The target was an IS200/IS605 family transposase from Flavobacterium, or possibly one domain of it: MSRRDCIKWQIHIHFVFAVKYRKAIIHKNWRDELFKYISGIIKNNNHKLLAINGVSDYVPILIGIRPVQSISELMKTVKQNSSKWINENKYINSHFEWQEGDMEHFYIVNLN

The starting binder was a nanobody, numbered sequentially along its chain: EVQLVESGGGLVQAGGSLRLSCVASGIISDDNMMAWYRQPPGNERDWVATIVGRFLFYADSVKGRFTVSRDNAKNTLYLQMNSLEPEDTATYYCWDGSRNIWGQGTLVTVSS

Co-folded model of the target and the binder:
């Protein structure tokens, strides 16, 4: 509204999270709940979710990031908390993991 | 070195339509993350739409009016803009996230 409404998210991050081994296990019946949970993580870290979508094996996300947190820390927080949430809720019969390394592909857009 | 060249901008009356093109001098594929941004006169560059894999993301202000697409055989990204409003007046930029490069922009002016 006042000062916060004037703050522009000048850094955009485009992420893609893929399920380990590209297993197609994010079923439609809980996919929206996953997106809501990830949205909560991003908002609780004081960033702006611009877009999220996905299919059974990967989730592209666009975030307006505040520069007070490292991108690596945010990514780790989102992946760790969402995988824990999926496993604790037993949405699948096996252990859920996100793919590490090269599927943390992200692009930083500085709009200034 | 790969370059992006936007075209299709121009002067159009409110309610009209335009189709923007962004031709890449290199090969693009479904795995490339590509986007449209726009910079209204006197304002900062804002996100418009993103295409990655089969996913299409849109800013709330253009959702339902704009459609992003690509033709990999022609190395071209498109933005179909319908129901244009004066607030859509901006220089529109193509961004290739995989290469982190921008085009030079194409001006769209929407008159009331």

All the structures and binding effects here were computed rather than measured, and they could be mistaken.

Trial 1 made V52Y in the binder's CDR2. The valine had no contacts we could trust, because the starting design could not be placed reliably on the target. With V52Y, predicted binding appeared enhanced, and this design became the incumbent, the best so far. The tyrosine lay against target V16, so a larger, aromatic side chain probably reached a surface that valine could not.

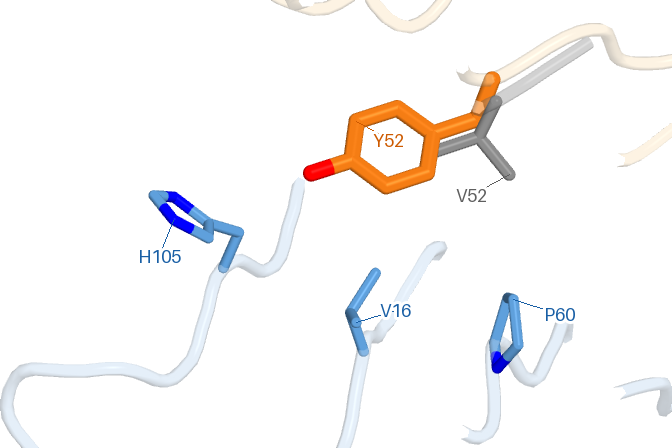
V52Y is shown with target V16, P60 and H105, the old side chain in gray, the new in orange and the target's residues in blue. In every panel, a dashed line is a polar contact in that particular model; the text counts only contacts that most of the models share.

Trial 2, Y52F, removed the hydroxyl from that ring on target V16. The prediction flagged little change in affinity, and tyrosine stayed. Phenylalanine kept target V16 and added Y58, which suggested that the ring mattered more than the hydroxyl at this stage.

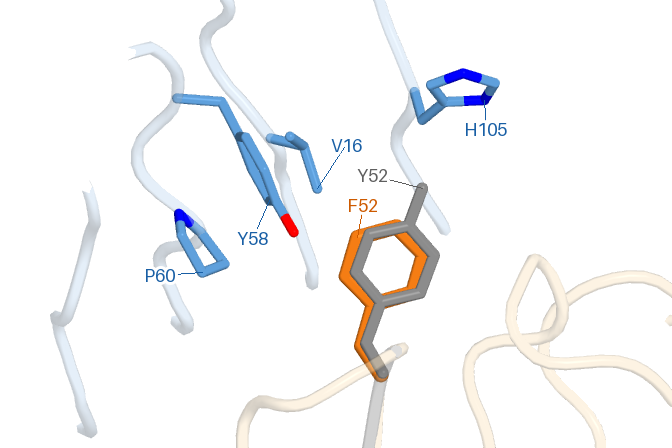
Y52F is shown with target V16, Y58, P60 and H105.

Trial 3 took us to CDR3 with S98T, where serine grazed target Y107. The mutation made modeled binding about the same and was not kept. Threonine also just brushed that ring, so its extra methyl apparently found little to do.

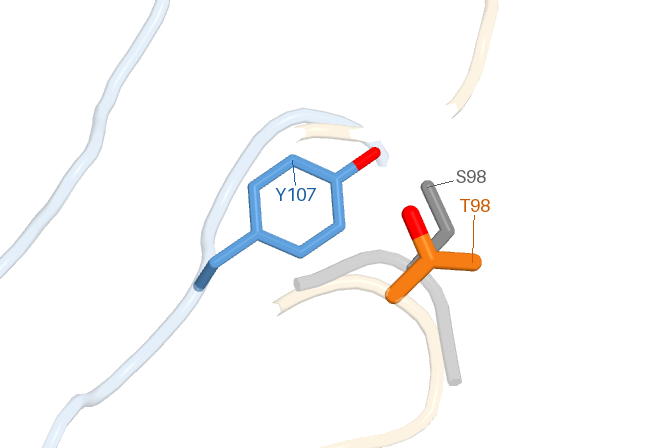
S98T appears beside target Y107.

Trial 4 was F55Y, at a CDR2 phenylalanine resting on target N53, G54, V55, Y58 and P60. Its predicted effect on binding was detrimental, and the incumbent stood. Tyrosine held only target V55 and Y58, perhaps because this snug site had no room for a hydroxyl.

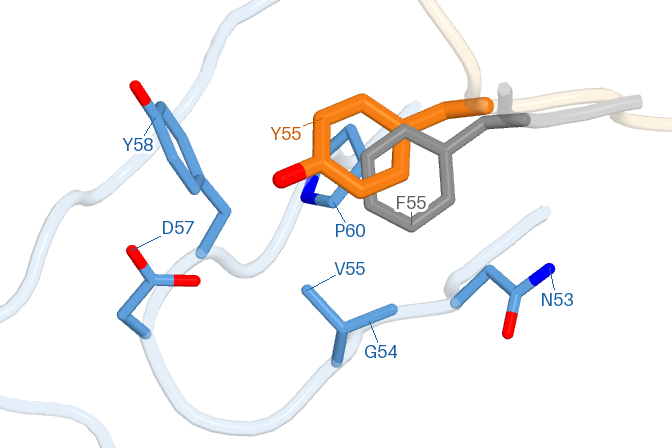
F55Y is shown among target N53, G54, V55, D57, Y58 and P60.

Trial 5, M33S, shortened a CDR1 side chain that leaned on target H14 and Y107. The modeled complex suggested tighter binding, and this became the incumbent. Serine touched target H14 and hydrogen-bonded to it. Binder T50 left that histidine, while binder Y52 gained both it and target P60. A small polar residue probably supplied a bond while letting the tyrosine settle in.

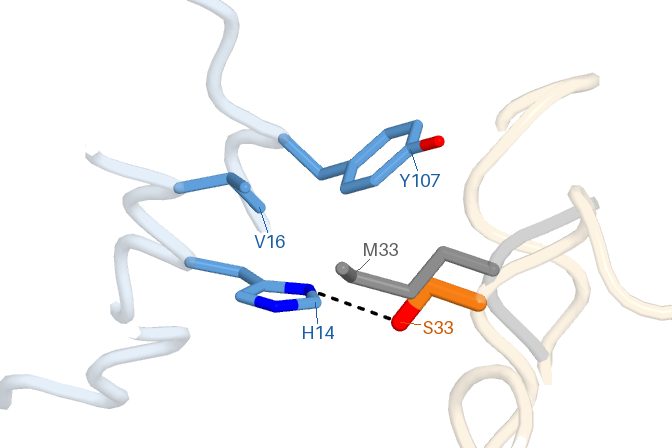
M33S is shown with target H14, V16 and Y107.

Trial 6 paired S98R and N100Q in CDR3. The serine now had no consistent partner, and the asparagine only skimmed target I108. The pair helped predicted binding, and both were carried forward. Arginine lightly touched target Y107, while glutamine hydrogen-bonded to the backbone of target I108. Its longer reach may have helped, but neither mutation was tested alone.

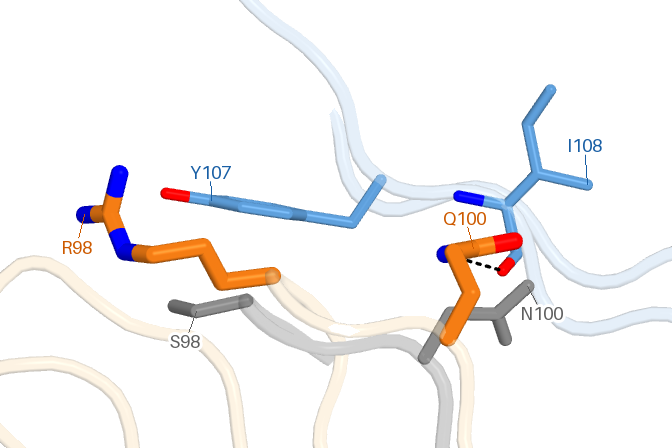
S98R and N100Q appear with target Y107 and I108.

Trial 7, G53R, replaced a CDR2 glycine that made no lasting contact. With arginine present, computed binding appeared stronger, and the mutation joined the incumbent. The new side chain lay against target Y58, plausibly because arginine's long stem and flat tip suit an aromatic surface.

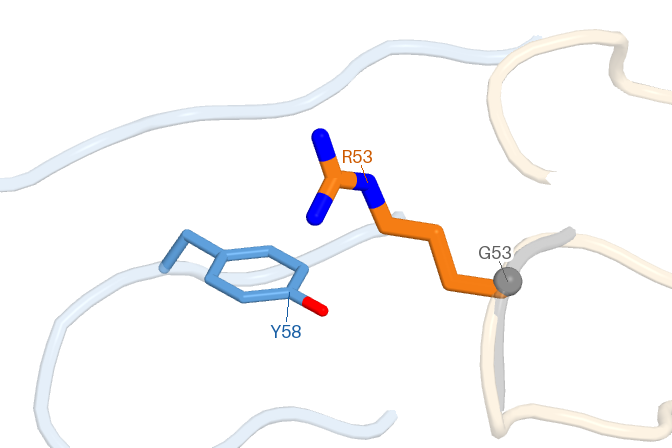
G53R is shown beside target Y58.

Trial 8 was D31S in CDR1, where the aspartate had a backbone hydrogen bond with target Y107. The prediction flagged an affinity gain, and the mutation was kept. Serine only grazed target E104 and F106, but binder S33 now met target F106, and binder Y52 touched and hydrogen-bonded to target E104. Removing a negative charge may have eased the approach to that glutamate.

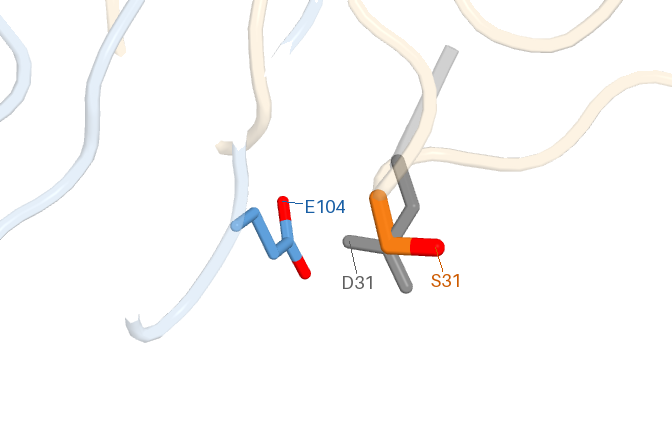
D31S is shown near target E104.

Trial 9 combined S33T and F55L. The serine had bonded to target H14 and touched F106, while the phenylalanine covered target N53 through V55, Y58 and P60. Together they made predicted binding far weaker, and both were dropped. Leucine kept the same partners, but threonine sat on target H14 and Y107 without the hydrogen bond. The binder shifted, and its Y52 lost target H14. Threonine's branch may have crowded the site, though we cannot separate the two mutations.

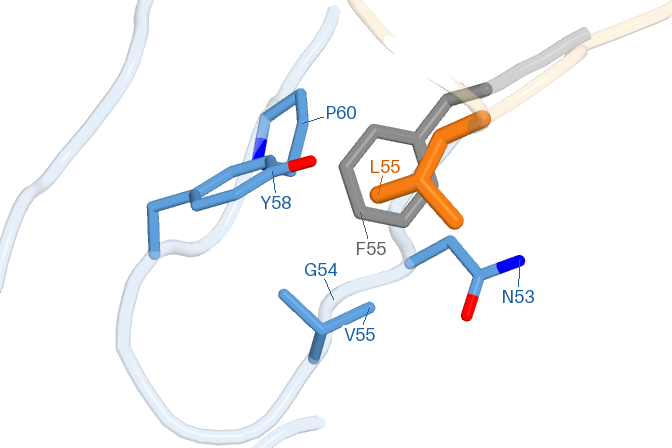
F55L is shown with target N53, G54, V55, Y58 and P60.

Trial 10 joined S33L, at the serine bonded to target H14, with R98S, at an arginine by now resting on target F106. The computed effect on binding was strongly detrimental, so the incumbent remained. Leucine met target H14 and Y107 with no hydrogen bond, and the restored serine hardly reached target Y107. The pose again moved binder Y52 off the histidine. Bulk at position 33 was a plausible cause, but losing arginine could have contributed.

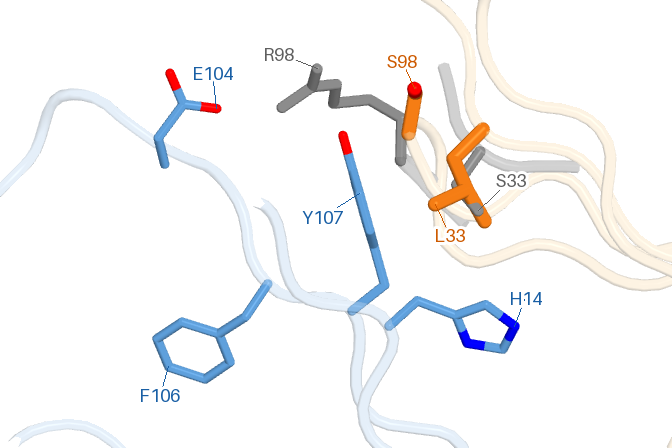
S33L and R98S appear with target H14, E104, F106 and Y107.

Trial 11 made R54H and F57I in CDR2. The arginine had touched target V55, and the phenylalanine spanned target A51, N53, P60 and L62. The model suggested much looser binding, and neither was kept. Histidine hydrogen-bonded to target Y58, but isoleucine retained only target A51. In the altered pose, binder Y52 lost target E104, and binder R53 approached the like-charged target R22. Losing the broad ring may have outweighed the new bond, although the pair left that unresolved.

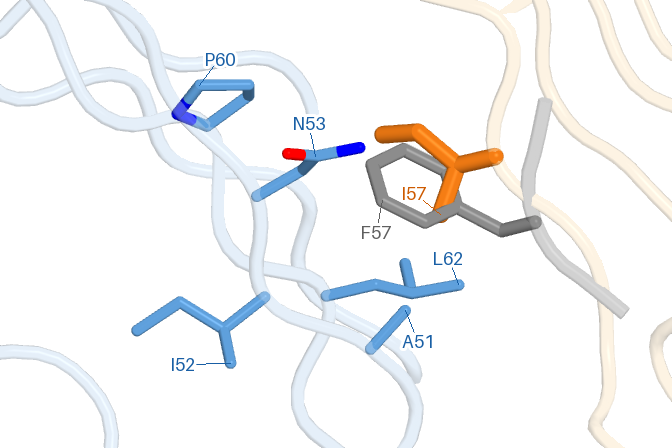
F57I is shown with target A51, I52, N53, P60 and L62.

Trial 12, S33A, removed just the hydroxyl from the serine that contacted target H14 and F106. The change hurt predicted binding, and serine stayed. Alanine touched both residues but made no hydrogen bond, while binder E44 picked up target N112. This was our cleanest sign that the bond mattered, beyond small size alone.

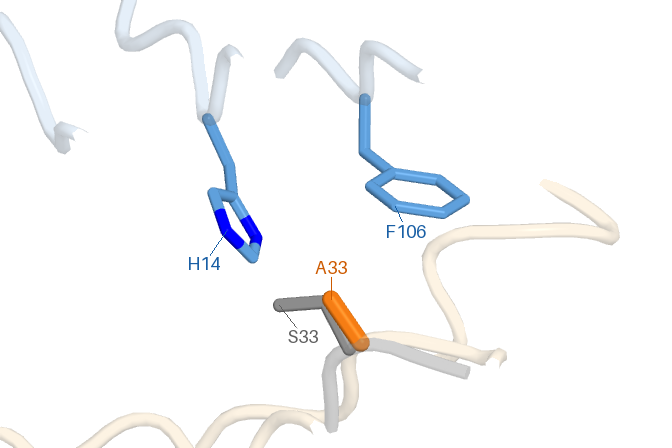
S33A appears with target H14 and F106.

Trial 13 was Y52K. By now the tyrosine touched target H14, V16, P60, E104 and F106, hydrogen-bonding to the glutamate. With lysine there, predicted binding appeared greatly diminished, and the incumbent held. The binder could no longer be placed reliably. Lysine might have paired with target E104, but a flexible, charged chain apparently could not replace the ring.

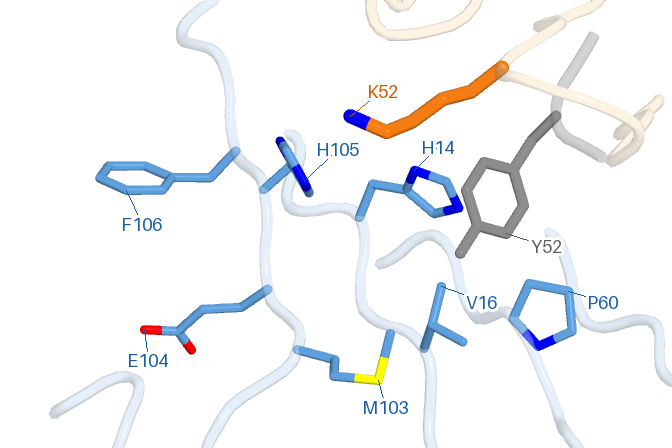
Y52K is shown among target residues including H14, V16, P60, E104 and F106.

Trial 14, S33R, returned to the serine bonded to target H14 and touching F106. The prediction flagged a large affinity loss, and the mutation was discarded. Arginine reached target H14, F15 and Y107 but lacked the hydrogen bond. The binder slid, its Y37 trading target I108 for V109, probably because the long side chain did not fit the earlier arrangement.

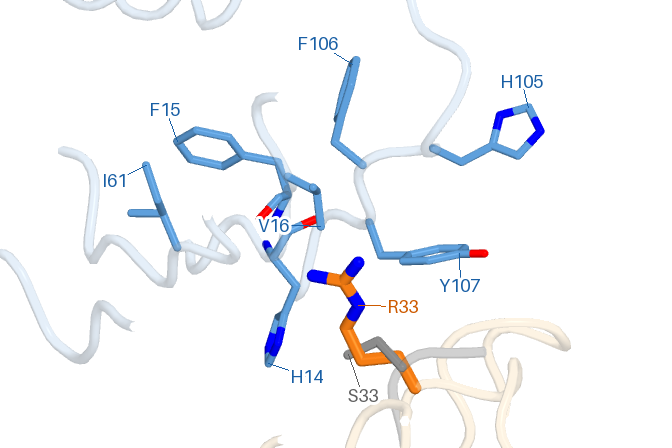
S33R is shown among target residues including H14, F15, F106 and Y107.

Trial 15, F57D, put a carboxylate where the ring had covered target A51, N53, P60 and L62. It made modeled binding far weaker, so phenylalanine stayed. No dependable pose emerged. Burying a short, charged side chain on this largely nonpolar patch was probably too costly.

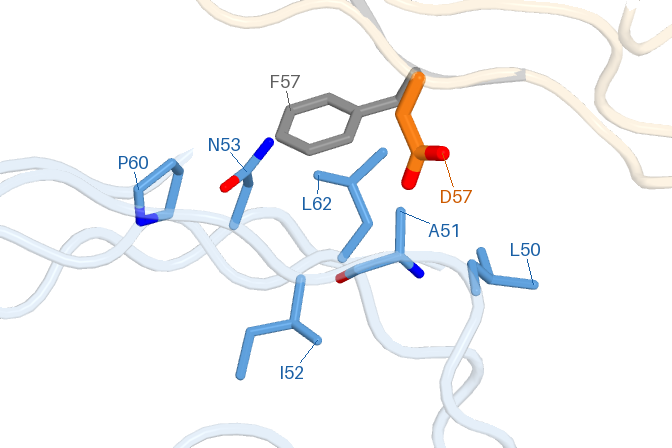
F57D, overlaid on the earlier design's pose, appears with target L50, A51, I52, N53, P60 and L62.

Trial 16 combined S33L, at the partner of target H14 and F106, with F55P, at the ring over target N53 through V55, Y58 and P60. The predicted effect on binding was severely detrimental, and both were set aside. Leucine touched target H14 and Y107 without a hydrogen bond, and proline lost target V55 and Y58. The pose changed, bringing binder R53 near target R22. Either mutation could have unseated the interface.

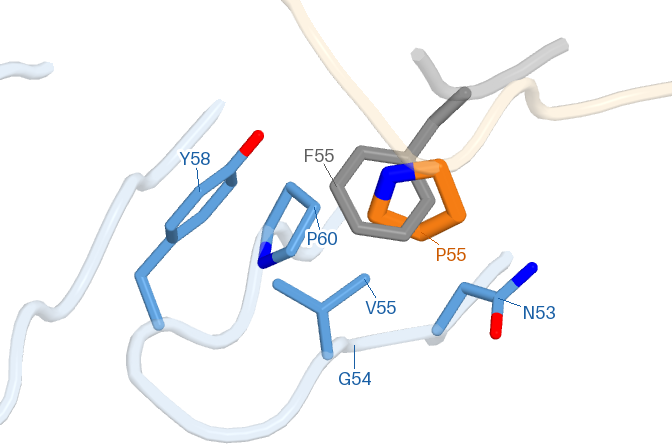
F55P is shown with target N53, G54, V55, Y58 and P60.

Trial 17 made F55P alone, replacing the same ring over the target's N53 to V55 loop, Y58 and P60. The change badly hurt computed binding and was not kept. Proline again held only target N53, G54 and P60. The binder moved, its S33 losing target F106 and its T50 losing target L62. So proline was enough by itself, presumably through lost surface or a constrained CDR2 backbone.

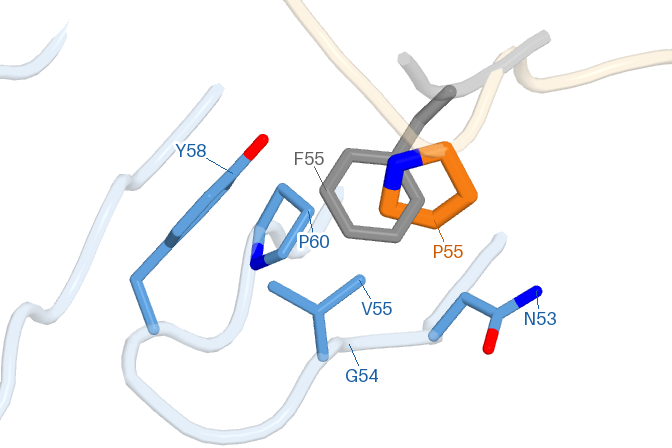
F55P appears beside target N53, G54, V55, Y58 and P60.

The best design overall was therefore the incumbent from trial 8, carrying D31S, M33S, V52Y, G53R, S98R and N100Q. It had a confidently modeled interface and was predicted to bind far better than the start.

Its sequence was: EVQLVESGGGLVQAGGSLRLSCVASGIISDSNSMAWYRQPPGNERDWVATIYRRFLFYADSVKGRFTVSRDNAKNTLYLQMNSLEPEDTATYYCWDGRRQIWGQGTLVTVSS

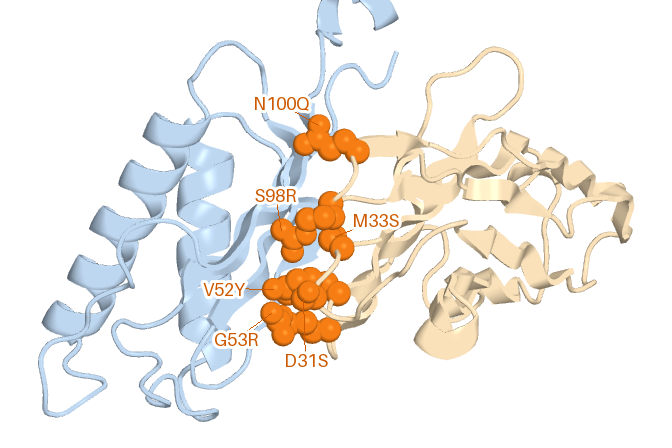
The whole final complex shows the target in pale blue and the binder in pale orange, with side chains that differ from the start as orange spheres.

So what did this target want? The predictions favored aromatic CDR2 side chains across its strands and adjoining loop. Binder position 52 needed a ring on target V16, with tyrosine also bonding to target E104. Phenylalanine suited position 55, over target N53 to V55, Y58 and P60, and position 57, over target A51 and L62. At binder position 33 they favored serine, small and able to hydrogen-bond to target H14.

Around that core, they favored serine over aspartate at binder position 31, and arginine at 53, which in the final model lay on target Y58 and formed a salt bridge with E104. Binder R98 and Q100 were favored as a pair and ended up on target F106 and Y107. Binder Y37, W47, T50, W95 and W102 were never varied, but together covered target H12, L50, L62, I108 and L111. The predictions argued against enlarging binder position 33 or removing its hydroxyl, against tyrosine or proline at 55, and against trading the rings at 52 or 57 for charged side chains.